Interviewer: The target is an HTH hxlR-type domain-containing protein: MGKIKETSTHFENKKMLADECSEVYAAGIIGGQWSLVICSWLTNGKMRFGELKKAIPNITERMLTMQLRKLEKHRILTRTVYAEVPPRVEYELTEIGYELKPIITQLEQWGERHKNLDIK

The starting minibinder is: PEPPATPDQRREFREAKDDLTAFLRSGREVGDESEELFELAIGAYEDGPSAHKRKLEPVLQAYLRRRAESQRRAAQ

This is the structural model for those sequences.
Amino acid sequence: MGKIKETSTHFENKKMLADECSEVYAAGIIGGQWSLVICSWLTNGKMRFGELKKAIPNITERMLTMQLRKLEKHRILTRTVYAEVPPRVEYELTEIGYELKPIITQLEQWGERHKNLDIK
Amino acid sequence: PEPPATPDQRREFREAKDDLTAFLRSGREVGDESEELFELAIGAYEDGPSAHKRKLEPVLQAYLRRRAESQRRAAQ
């Protein structure tokens, strides 16, 4: 099974649908498993990069960095660099990002129910 | 006692240190790519043994100075 490649046609189709459908637009920001899990952890407060890496099984540092940059670009979280010795970087949901909390809760509840469906 | 670095930690340390050092020597502007190198170096710092921390600290501090300079220029 081949995955959808990021060709110019695929990218253009995804962007065009996002312009017309807010759910598709939102899914482009938070729809991946990594984005949702990162946001879910951050609903409990700010976290450092290393803490997020440890909290999320199997995420690589490169994937975590990429996802954090995406969320920051869309103003879902803020990144704060503390120029101390040693330096540290903290991530915290914005007010807009915290609006995702009830949405994530509903996704968790729906996902739990779906996982427990008796599909014979 | 401090646990020894795993092979993955040693590789990530070496790559993170070398990449951020190369950026600092390049004279290029701070931006998204250098911020990613910084994150990787912080990750390697936090996860590594004391020997890795000692070697990464001066590189991290040098980047912070470059970052501050870049922010001052952007504010003008």

Designer: All structures and binding outcomes here are computed predictions, with no measurements behind them.

Interviewer: Is the binder's E39R variant predicted to strengthen or weaken binding?

Designer: Predicted to weaken it greatly. On helix 2, E39 forms a salt bridge with target R79, hydrogen-bonds to Y91 and rests against F49, T65 and V89. With arginine, no reliable bound arrangement emerges, plausibly because a positive charge now faces R79.

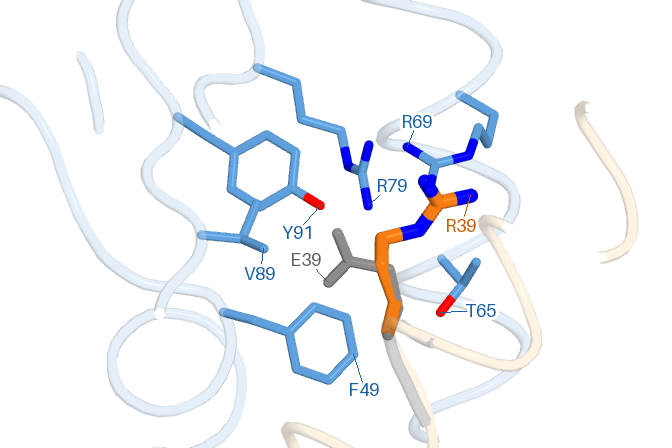
E39R overlaid on the parent pose near target R79 and Y91, with the old side chain gray, the new orange and the target blue. Only one of the repeated predictions is pictured each time, with dashes for its possible hydrogen bonds; the discussion ignores those that don't recur across predictions.

Interviewer: Can you tell me whether F38L improves or worsens binding?

Designer: Neither; the prediction looks neutral. Both side chains reach from helix 2 to target V81, so a smaller hydrophobic group seems sufficient. The parent sequence keeps F38.

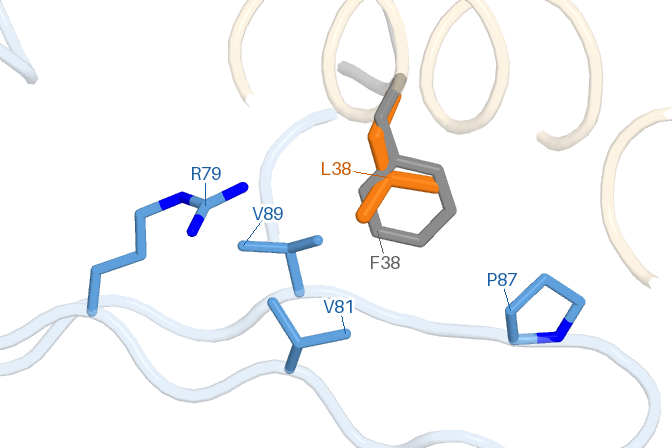
F38L near target V81, P87 and V89.

Interviewer: Tell me what L60R does to affinity.

Designer: It lowers predicted affinity sharply. L60, on helix 3, lies against target P87, and the variant cannot be placed with confidence. A charged group probably suits that nonpolar ring poorly.

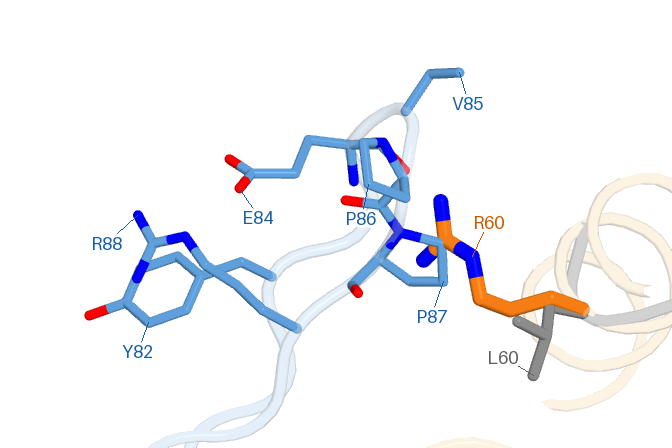
L60R overlaid on the parent pose near target V85, P86 and P87.

Interviewer: Is F38E expected to strengthen or weaken binding?

Designer: Expected to weaken it greatly. Phenylalanine covers target V81, whereas the glutamate variant has no dependable placement. Since leucine is tolerated, this position seems to need hydrophobicity more than a ring.

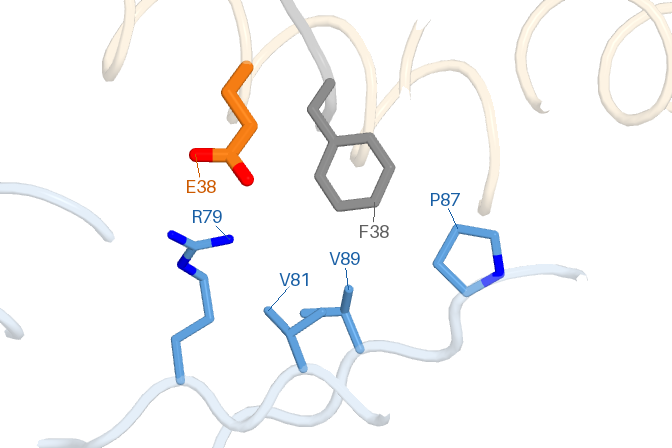
F38E near target R79, V81 and V89.

Interviewer: Does E46Y+L60M improve or worsen binding?

Designer: It worsens predicted binding. On helix 2, E46 pairs with target R48 and hydrogen-bonds to the G50 backbone; tyrosine loses both and only grazes F49 and P87. Binder M60 still meets target P87. The lost polar contacts are the likelier cause, though this step doesn't separate the mutations.

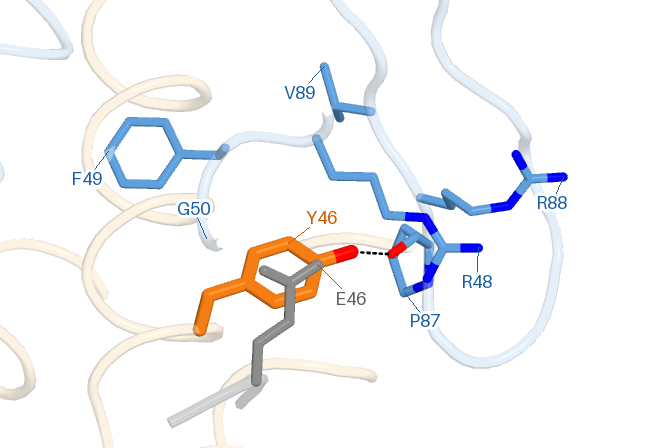
E46Y near target R48, F49, G50 and P87.

Interviewer: What does E57I+R67W do to affinity?

Designer: It lowers computed affinity sharply. On helix 3, E57 just brushes target V85, while R67 leans on target V81 near the similarly charged R79. The variant's placement is too uncertain for contacts to explain the loss.

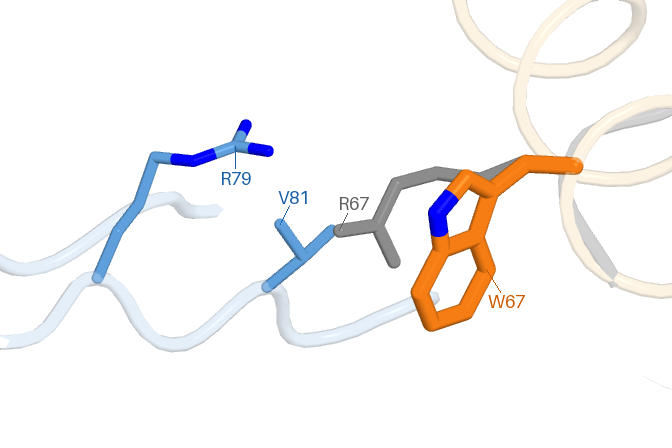
R67W near target R79 and V81.

Interviewer: Is L64Y predicted to strengthen or weaken binding?

Designer: Predicted to weaken it. L64, on helix 3, sits against target A83 and P87. Tyrosine keeps both and adds V81, but binder L60 shifts from target P87 to P86. The larger ring may disturb its neighbor's fit.

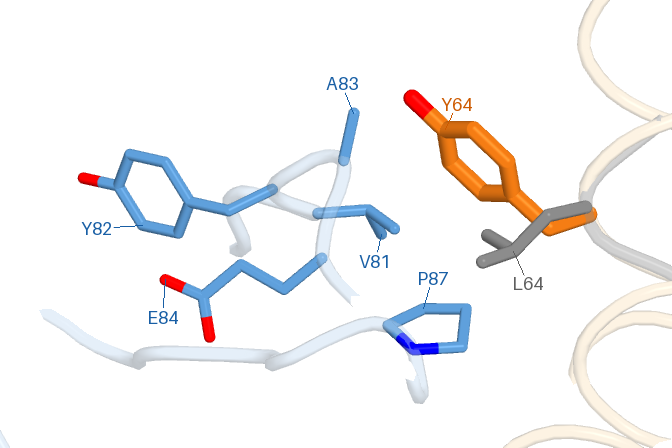
L64Y near target V81, A83 and P87.

Interviewer: Can you tell me whether Q61N+R67L improves or worsens binding?

Designer: Worsens it, in the prediction. Binder Q61 hydrogen-bonds to the backbone of target E84, and binder R67 touches target V81. Shorter side chains might not reach, but the variant has no trustworthy pose to show that.

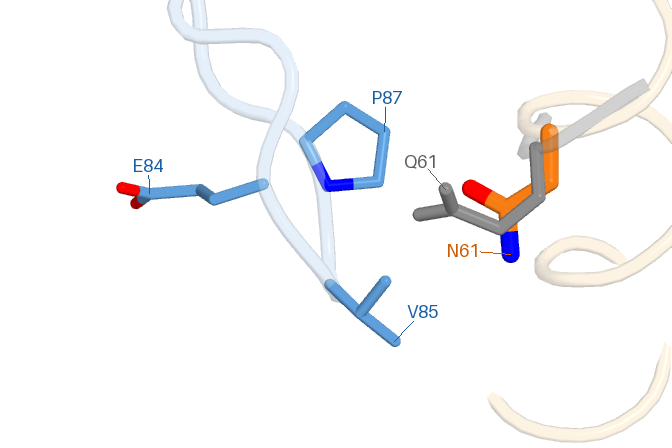
Q61N near target E84, V85 and P87.

Interviewer: Tell me what E12D+E46V does to affinity.

Designer: It lowers predicted affinity. On helix 1, D12 still holds a negative charge near target E61. Binder V46 loses the salt bridge to target R48 and the hydrogen bond to G50, again suggesting that glutamate's polar contacts matter.

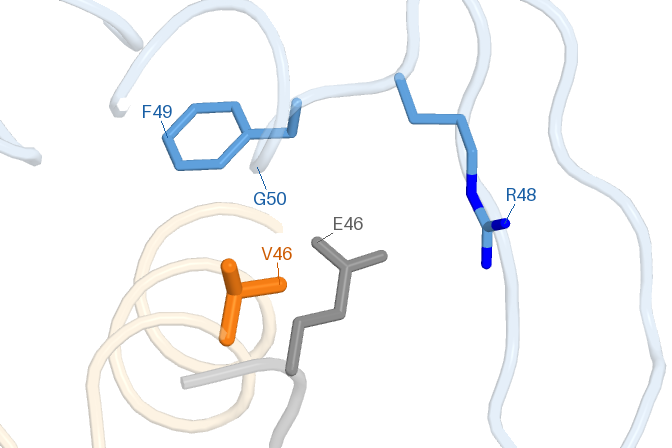
E46V near target R48, F49 and G50.

Interviewer: Is E39D predicted to strengthen or weaken binding?

Designer: Predicted to strengthen it greatly. Aspartate keeps the links to target R79 and Y91 while shedding glutamate's close packing, and binder F38 gains contact with target V89. Being one carbon shorter, it may deliver the same charge with less crowding. D39 enters the parent sequence.

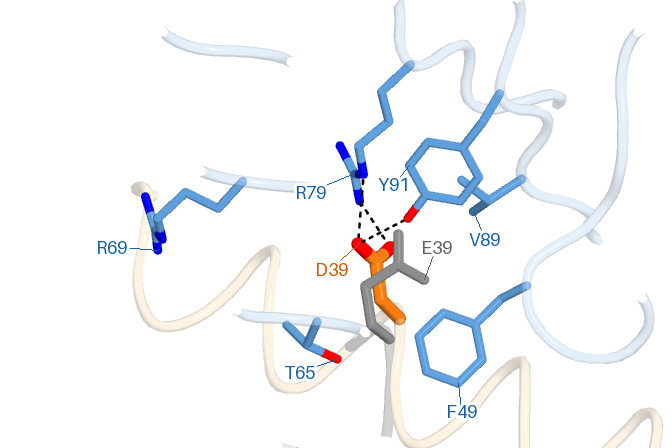
E39D near target F49, T65, R79 and Y91.

Interviewer: Does L40K+D47Y improve or worsen binding?

Designer: It worsens modelled binding considerably. On helix 2, L40 rests against target E61, which lysine scarcely reaches despite its opposite charge. Binder position 47 trades a faint touch on target K54 for packing against K53. Binder E36 and F38 also lose packing, so the helix may sit less well.

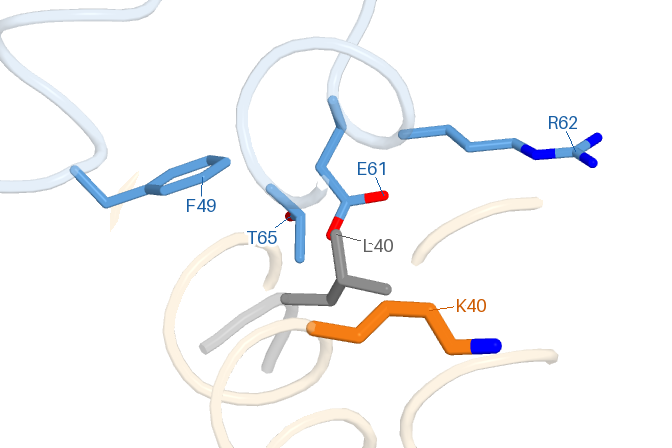
L40K near target F49, E61 and T65.

Interviewer: What does I42L+E57V do to affinity?

Designer: It lowers predicted affinity steeply. On helix 2, I42 contacts target P87, and leucine adds R88 and V89. Binder V57 loses glutamate's light contact with the target's V85–P87 loop, and binder Q61 loses its hydrogen bond. Either mutation could be responsible.

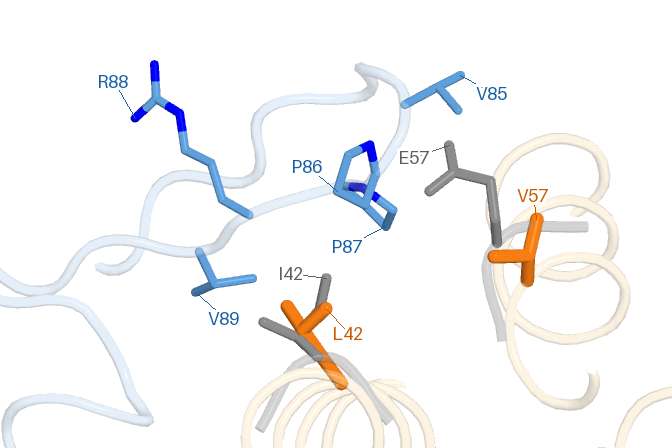
I42L+E57V beside target V85 through V89.

Interviewer: Is I42L+D47A expected to strengthen or weaken binding?

Designer: Expected to weaken it greatly. Binder L42 again spreads across target P87, R88 and V89, while position 47 swaps a marginal contact with target K54 for one with E61. Both steps share I42L, which casts suspicion on leucine's shape without isolating it.

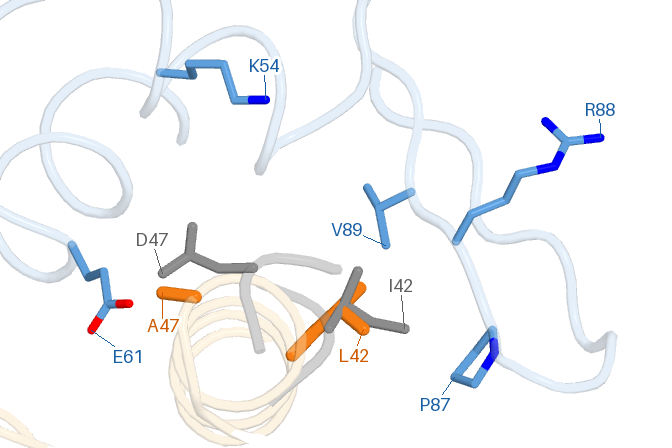
I42L+D47A near target K54, E61, P87, R88 and V89.

Interviewer: Does E33G+E46D improve or worsen binding?

Designer: It worsens predicted binding. Binder D46 keeps the salt bridge to target R48 but loses the packing there and the hydrogen bond to G50, so reach may matter alongside charge. Binder position 33 has no stable target contact either way, though glycine could loosen helix 2.

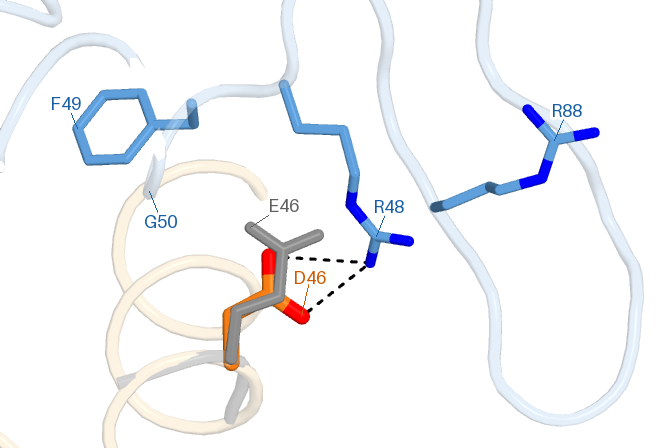
E46D near target R48 and G50.

Interviewer: Tell me what E36M+E57R does to affinity.

Designer: It leaves predicted affinity about unchanged. On helix 2, M36 keeps the contact with target T65 but gives up a salt bridge to R69. Binder R57 only skims target V85, and binder Q61 loses its hydrogen bond. Those losses seem tolerable or offset. Neither mutation is kept.

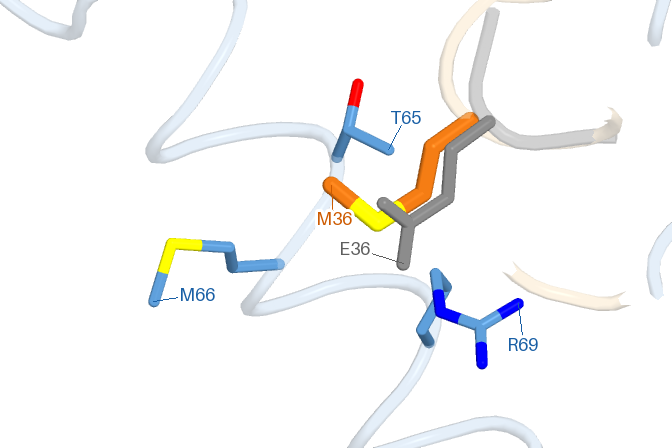
E36M near target T65, M66 and R69.

Interviewer: Is L40I+I42V predicted to strengthen or weaken binding?

Designer: Predicted to strengthen it. Binder I40 adds target F49 and T65 to leucine's contact with E61, while binder V42 keeps target P87 and adds V89. These beta-branched side chains may fit the surface more closely. Both join the parent sequence.

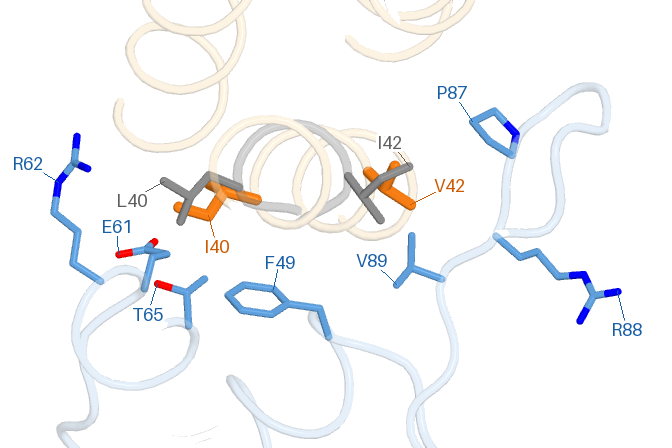
L40I+I42V near target F49, E61, T65, P87 and V89.

Interviewer: Can you tell me whether E12L+E57L improves or worsens binding?

Designer: It improves predicted binding. Binder L12 replaces a likely repulsion from target E61 with packing. Binder L57 settles against target V85 and P86, where glutamate hardly reached V85. Either change could help, and both are carried forward.

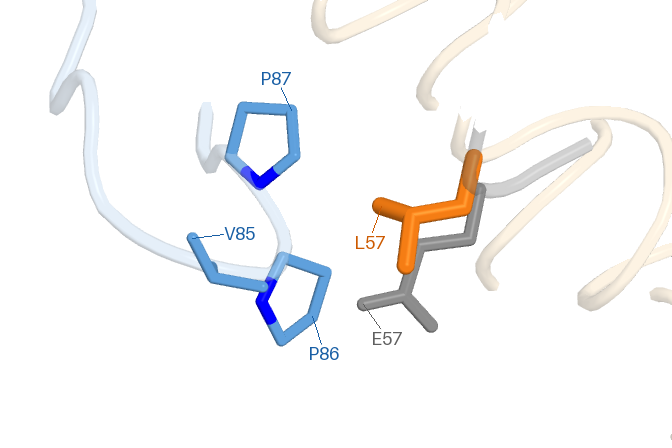
E57L near target V85, P86 and P87.

Interviewer: What does D39E+L57F do to affinity?

Designer: It lowers computed affinity. Binder E39 keeps its polar partners but presses against target F49 and T65 again, consistent with crowding. Binder F57 holds target V85 but loses P86, and the salt bridge from binder D32 to target K73 disappears. The parent sequence stands.

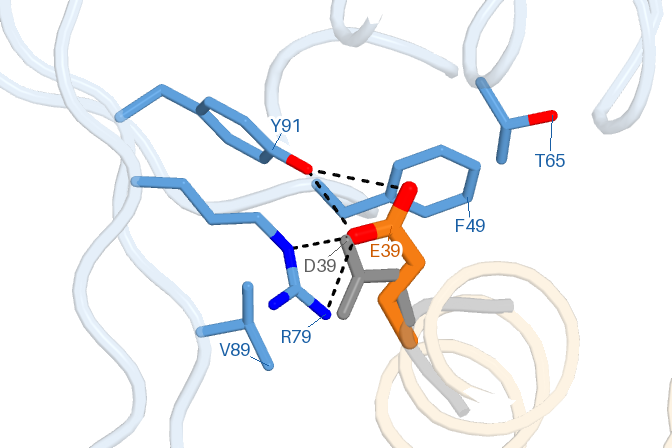
D39E near target F49, T65, R79 and Y91.

Interviewer: Which design ranks highest overall?

Designer: The one carrying E12L+E39D+L40I+I42V+E57L, predicted to bind far better than the start, with a confidently modelled interface: PEPPATPDQRRLFREAKDDLTAFLRSGREVGDESEELFDIAVGAYEDGPSAHKRKLLPVLQAYLRRRAESQRRAAQ

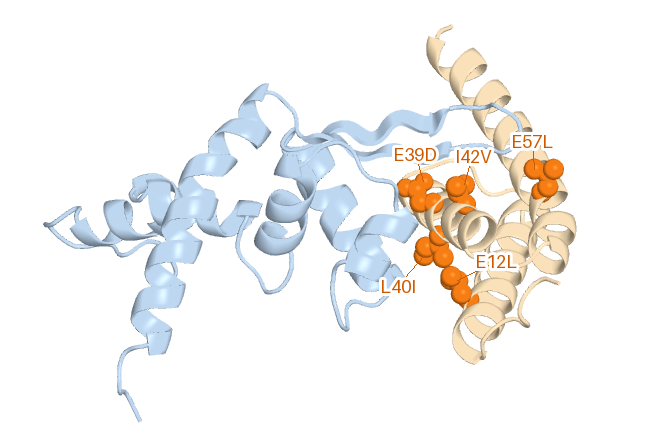
The final complex, with the target pale blue, the binder pale orange and side chains that differ from the start as orange spheres.

Interviewer: What does this target want from a binder?

Designer: The predictions favor two acids of particular lengths on helix 2: aspartate at 39 for target R79 and Y91, and glutamate at 46 for target R48. Around them, they favor hydrophobic side chains: phenylalanine or leucine at 38 against target V81, isoleucine at 40 against target F49, E61 and T65, and valine at 42 against target P87. Leucines at binder 57, 60 and 64 cover the target's A83–P87 loop, and another at 12 meets target E61. The gains at 40 and 42, and at 12 and 57, are seen only in pairs.

They disfavor arginine at binder 39 or 60, glutamate at 38, tyrosine at 64 and probably leucine at 42. Extra contacts alone don't ensure better predicted binding; a side chain's length, shape and charge appear to matter more.